Engineer: An exposed phenylalanine sits among leucines and lysines on this helical face of a bacterial DUF2383 domain-containing protein. What can a minibinder do with it?

The target sequence is MTEEIYEKLSSLIQLDIDAVNAYEEAIAKCDDTLVREHLETFKDDHQRHIDELSAYIADYDMEPPEQTPDLKGVLIEGFTSLRSSTGTEGALKAMKTNEKMTNKKYSDAMEWDLDLDAKDIVMRGYEDEKTHLAYIEEQLSVRVK

The starting binder is SELKKLLEFMQRGHAPYKKGLDQLAKIEDDPEELGFFEEMYELLAEDIEEIAEMVAEEEAAAAQ

Co-folded model of the target and the binder:
């Protein structure tokens, strides 16, 4: 694994770490039980992405990033916490913005020079990110005035 | 009022967000990535403006 690919995969892992923390903030403020259950499932998907990518890196005897906050994570968490303060609609709006960012990053990752094993992990992760955004957008559309 | 407490809470969180965004801008070279965080800042400002209008309406109603 080249240093460039290692850094790219590590940045993707950090993106998923930040997403888990954002979902925790949104879930805490979400009062609609069905929506909250979906958000919990989406959080678990991001955790699975962390685990799969970290295991892939570890198979090359390299150190995956620790699950700790970074500056982007602090900004994402702050945004999510503040916007979720209005309840379920705020939580959905916050996670819409967050999942648009994850969708863009995973879309970019599909173009990286990855081997078949890493490509499969990223491809399945991208499908999850698209599903998350679609659900969130659908929920916001049915809550429109 | 609960709405005024919410407004104050959001205002207290929004101001330091700008400082964090300025720090990120010094180290993040990708303008599209930075743009997501700039959008977050603007969306919070829009939320604050909406809530401030609701507080003003609530206070005007209470004065009648």
């Amino acid at each position: 694994m080249t240093e460039e690919i290692y850094e790219k995969l590590s940045s993707l892992i950090q993106l998923d770490i930040d997403a888990v923390n954002a979902y925790e903030e949104a879930i805490a403020k979400c009062d609609d039980t069905l929506v909250r259950e979906h958000l919990e499932t989406f959080k678990d998907d991001h955790q699975r992405h962390i685990d799969e990518l970290s295991a892939y890196i570890a198979d090359y005897d390299m150190e995956p990033p620790e699950q700790t906050p970074d500056l982007k994570g602090v900004l994402i968490e702050g945004f999510t916490s503040l916007r979720s303060s209005t309840g379920t609609e705020g939580a959905l709006k916050a996670m819409k913005t967050n999942e648009k960012m994850t969708n863009k990053k995973y879309s970019d990752a599909m173009e990286w020079d990855l081997d078949l094993d890493a490509k499969d992990i990223v491809m399945r992760g991208y499908e999850d990110e698209k599903t998350h955004l679609a659900y969130i957008e659908e929920q916001l559309s049915v809550r429109v005035k | 009022s609960e709405l005024k407490k919410l407004l104050e809470f959001m205002q207290r969180g929004h101001a330091p967000y700008k400082k964090g965004l300025d720090q990120l801008a010094k180290i993040e070279d990708d303008p599209e990535e930075l743009g997501f965080f700039e959008e977050m800042y603007e969306l919070l400002a829009e939320d604050i403006e909406e809530i401030a209008e609701m507080v003003a309406e609530e206070e005007a109603a209470a004065a009648q």

Analyst: All structures and binding effects here are computational predictions, with no experimental measurements behind them. That phenylalanine is the target's F79, and two binder helices lie against its face. The binder ends at residue 64, so all higher numbers belong to the target. Each design is compared with the parent, the best design so far.

Engineer: What happens with L24F and L44V?

Analyst: The design is predicted to bind worse and is dropped. Position 24 still touches target L71, K72 and L75, and position 44 still touches F79 and L82, but binder E28 loses its salt bridge to K72. The ring may be too bulky, or valine too short.

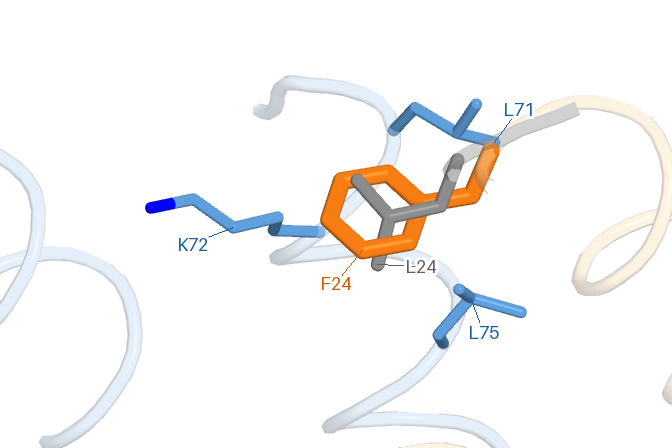
L24F beside target L71, K72 and L75, with the old side chain gray, the new one orange and target residues blue. Only one of the repeated predictions is pictured each time, with dashes for its possible hydrogen bonds; the description keeps to bonds found in a majority of the models.

Engineer: And F36Q with F37I?

Analyst: That pair is predicted to be neutral, so the parent stays. Q36 keeps target M101 but leaves K100 and K104, while I37 keeps K72, L75 and I76 but leaves M101. New contacts may compensate, including a hydrogen bond from binder Y17 to the backbone of L75.

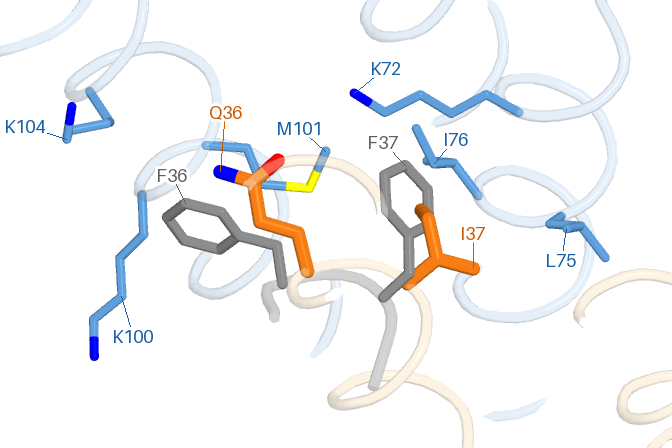
F37I and F36Q with target K72, L75, I76, K100, M101 and K104.

Engineer: How about Y17R, L21D and E39V?

Analyst: They are computed to be strongly unfavorable and are discarded. In the parent, Y17 rests on target L75 and F79, L21 grazes L75, and E39 pairs with K100. The variant has no reliable placement, though charges beside a hydrophobic patch are a plausible cause.

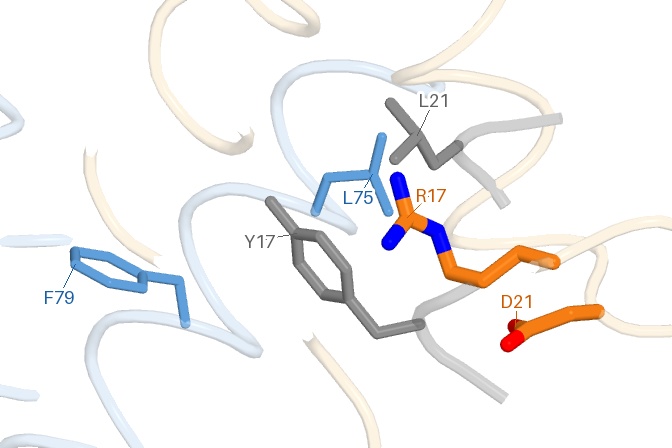
Y17R and L21D laid onto the parent's pose, near target L75 and F79.

Engineer: What about L24W, E32D and M40F?

Analyst: The modelled interaction gets much weaker, and the parent stands. How this variant docks is uncertain. Larger rings may crowd the places where L24 meets target L71, K72 and L75 and where M40 meets F79 and T97. Aspartate also has less reach toward K104, the partner of E32.

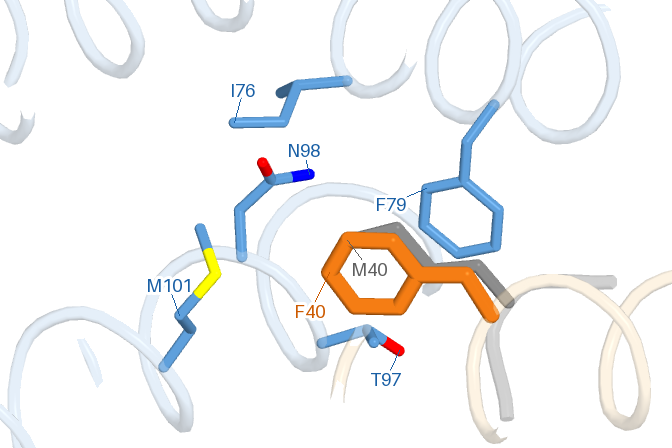
M40F among target I76, F79, T97, N98 and M101.

Engineer: What do Q23F, F37M and L44G do?

Analyst: They are predicted to be deleterious and are set aside. F23 makes fuller contact with target L71, and M37 trades M101 for F79. Glycine at 44 gives up the leucine's packing against F79 and L82 and tends to loosen helices, which may outweigh the gains.

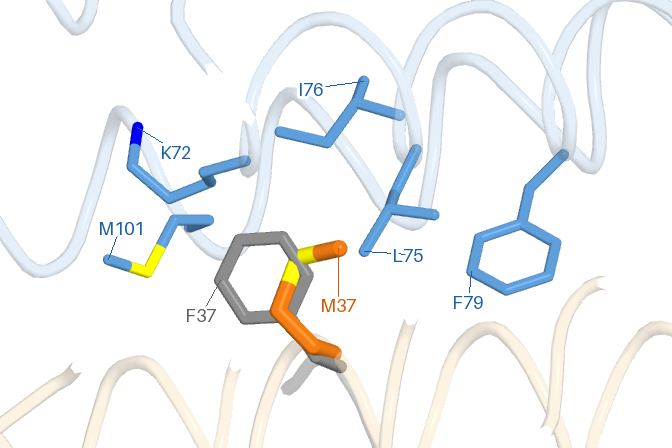
F37M with target K72, L75, I76, F79 and M101.

Engineer: And F9H with H14R?

Analyst: This design is predicted to bind better and becomes the parent. H9 lies against target L82 as phenylalanine did, position 14 still only brushes L82, and binder L6 now reaches S85. A more polar ring may suit this border between leucine and serine, but neither mutation is tested alone.

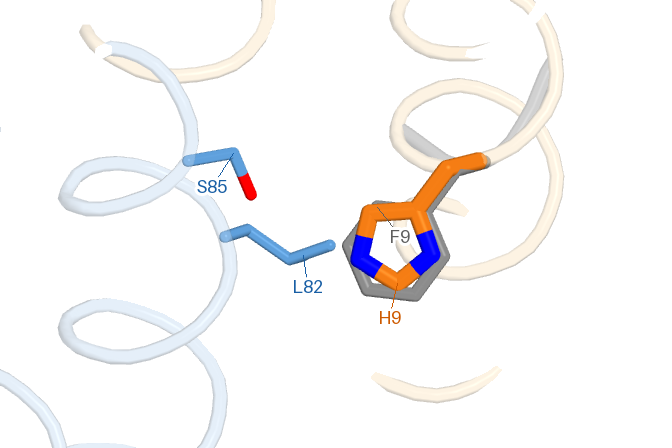
F9H near target L82 and S85.

Engineer: How do L24V, E33K and M40I fare?

Analyst: The design is predicted to bind far worse and goes no further. V24 keeps its neighbors, but I40 loses target T97. E33 had salt bridges to K72 and K105, and K33 loses both while placing a positive charge among lysines, a likely penalty.

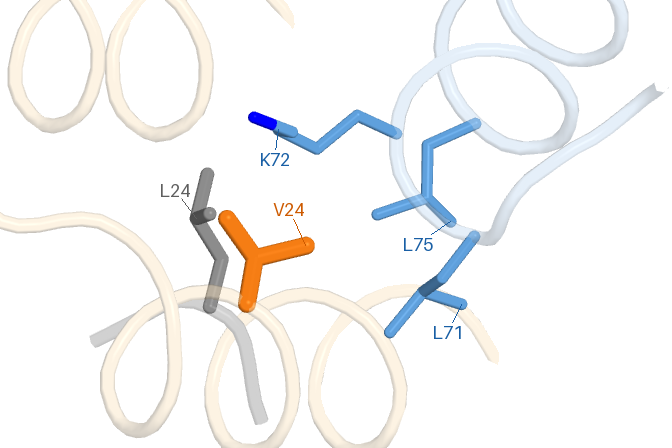
L24V against target L71, K72 and L75.

Engineer: What comes of H9N and L21W?

Analyst: The modelled interaction weakens, so H9 and L21 stay. Asparagine scarcely reaches target L82, where histidine packed, and tryptophan only skims L75, as leucine did. Position 9 may need a ring's contact area.

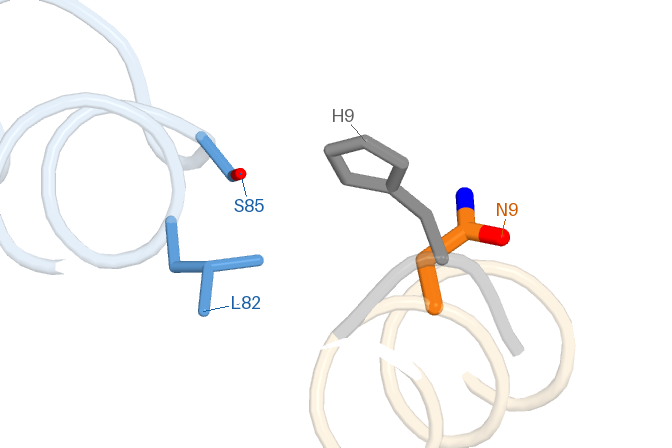
H9N near target L82 and S85.

Engineer: And L6Q, Q23Y and L43W?

Analyst: They are computed to be very unfavorable and are not kept. Q6 adds target T86 to its S85 contact, and Y23 settles against L71. However, L43 packed against F79, R83 and T97, whereas W43 merely grazes the first two. Tryptophan probably fits poorly there.

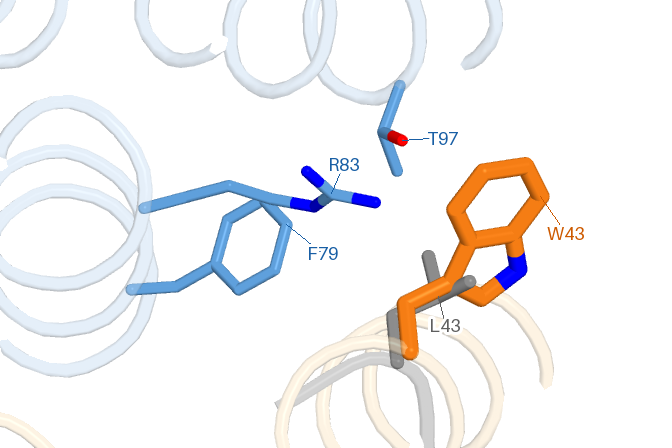
L43W with target F79, R83 and T97.

Engineer: What about Y17F, Q23K and F37Y?

Analyst: They are predicted to be beneficial, giving a new parent. F17 covers target L75 and F79, while the parent's tyrosine covered just L75, so dropping the hydroxyl may suit this oily patch. K23 remains marginal at L71, and Y37 keeps K72, L75 and I76 but misses M101 here. Binder H9 also gains a hydrogen bond to S85. The credit cannot be divided.

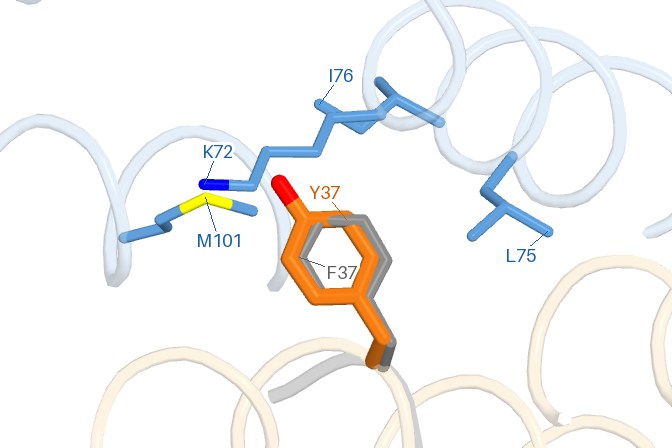
F37Y with target K72, L75, I76 and M101.

Engineer: What is the effect of E2P, E8R and A45G?

Analyst: The modelled interaction gets stronger, and all three carry forward. None of these positions touches the target consistently, before or after. Binder M10 gains contact with target L82, but the contacts do not explain how these mutations help.

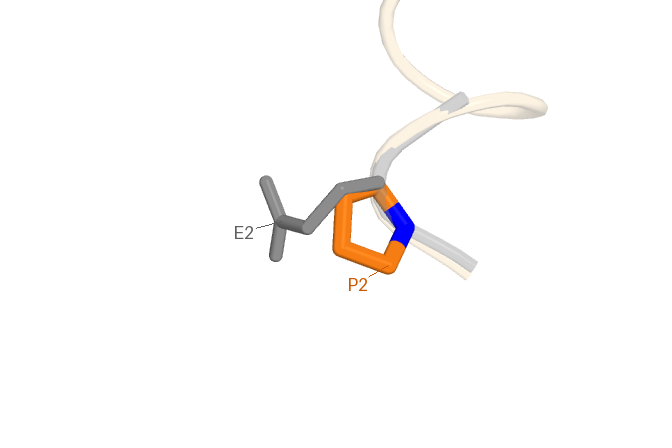
E2P, with no target residue close enough to be drawn.

Engineer: And F36M with Y37F?

Analyst: The pair is predicted to be neutral, leaving the parent in place. M36 keeps target M101 and swaps K104 and K105 for K100. Both rings at 37 touch K72, L75, I76 and, in this comparison, M101, so the hydroxyl looks dispensable.

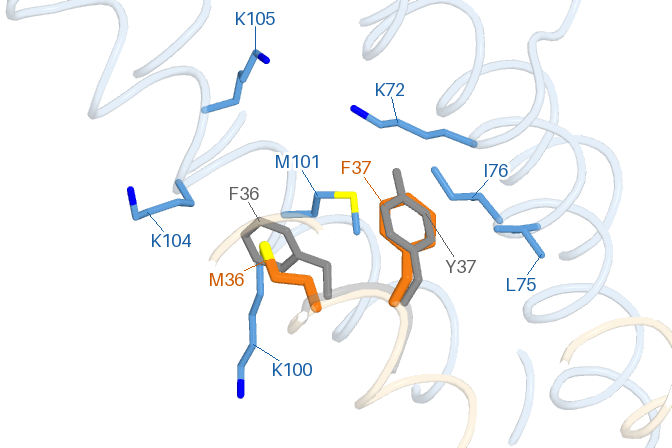
Y37F and F36M with target K72, L75, I76, K100, M101, K104 and K105.

Engineer: How about L6A, G13D and E28D?

Analyst: They are predicted to be strongly deleterious and are dropped. D28 preserves the salt bridge to target K72, but A6 loses S85 and D13 presses a charge against hydrophobic L82. Binder H9 loses its hydrogen bond, M10 leaves L82 and F17 leaves F79, suggesting that the first helix is displaced.

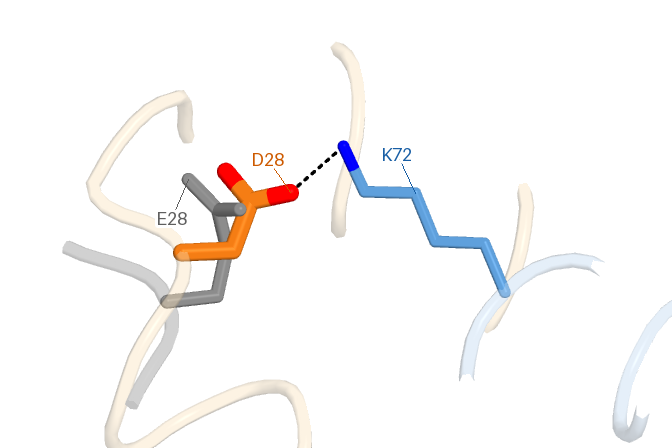
E28D beside target K72.

Engineer: What do L24I, L44I and D47Y give?

Analyst: A design predicted to bind much worse, so the parent holds. Both isoleucines keep the leucines' partners, though their branching may fit the helices less well. Y47 gains a hydrogen bond to target T86 but sacrifices the aspartate's salt bridge to R83, possibly a poor exchange.

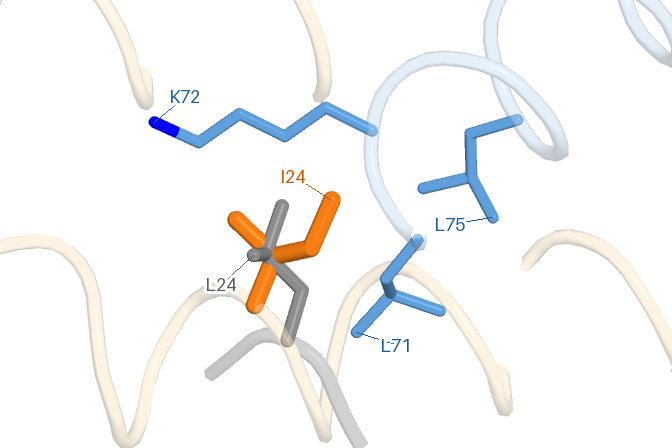
L24I against target L71, K72 and L75.

Engineer: And E33D, Y37Q and D47R?

Analyst: The modelled interaction becomes far weaker, and none is kept. D33 retains both salt bridges, but Q37 abandons target L75, I76 and M101, keeping only K72. R47 turns attraction to R83 into a meeting of positive charges. Either change could be costly.

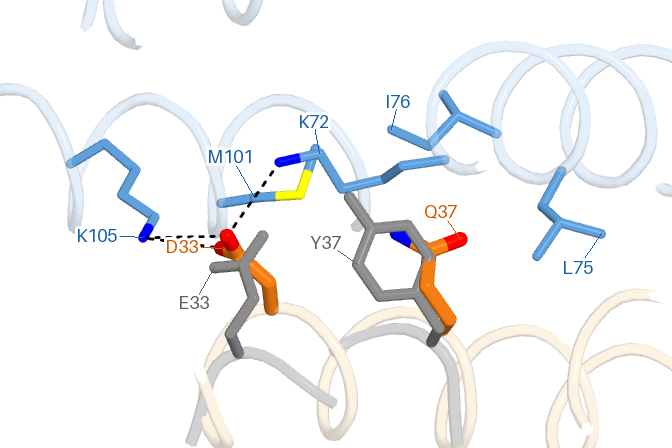
Y37Q and E33D with target K72, L75, I76, M101 and K105.

Engineer: What about M10L and E53A?

Analyst: They are computed to be neutral, and the parent is retained. Leucine takes over methionine's contact with target L82, and position 53 stays off the interface. Binder L6 loses S85 at no evident net cost.

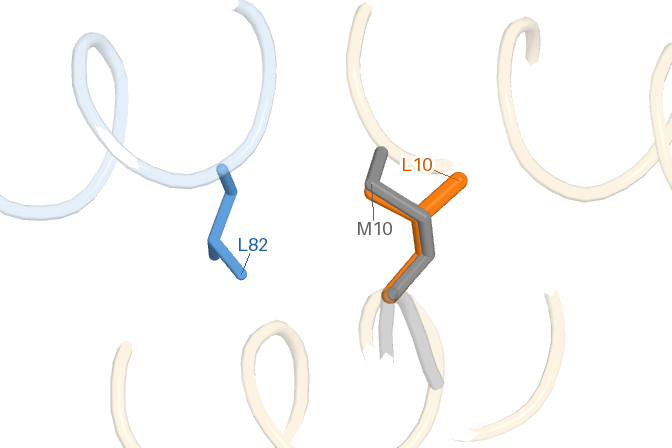
M10L beside target L82.

Engineer: Which design is best overall?

Analyst: The one carrying E2P, E8R, F9H, H14R, Y17F, Q23K, F37Y and A45G. It is predicted to bind far better than the start, with a confidently modelled interface.

Its sequence is SPLKKLLRHMQRGRAPFKKGLDKLAKIEDDPEELGFYEEMYELLGEDIEEIAEMVAEEEAAAAQ

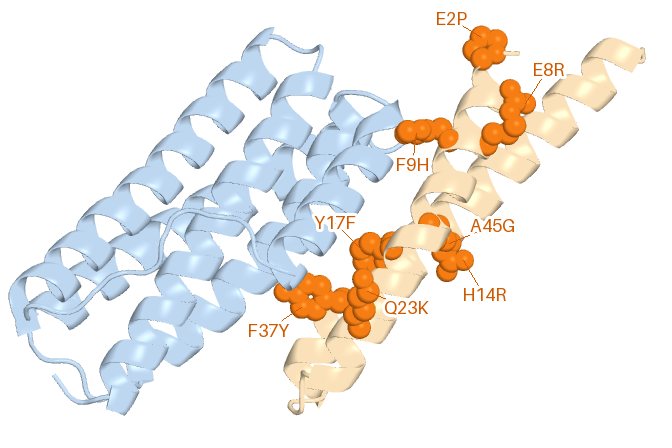
The final complex, with the target pale blue, the binder pale orange and side chains that differ from the start as orange spheres.

Engineer: So what does this target want?

Analyst: The predictions favor a hydrophobic center with acidic edges, though grouped mutations make each position's preference an inference. Binder F17, M40, L43 and L44 surround target F79, while L24 and a sizable hydrophobic residue at 37 cover L75 and its neighbors. H9 and methionine or leucine at 10 meet L82, and position 36 appears tolerant. Acids at 28, 32, 33 and 47 answer target K72, K104, K105 and R83.

The predictions argue against replacing the leucines at 24, 43 and 44, putting charges beside L75 or L82, and facing the target's lysines and arginine with positive side chains.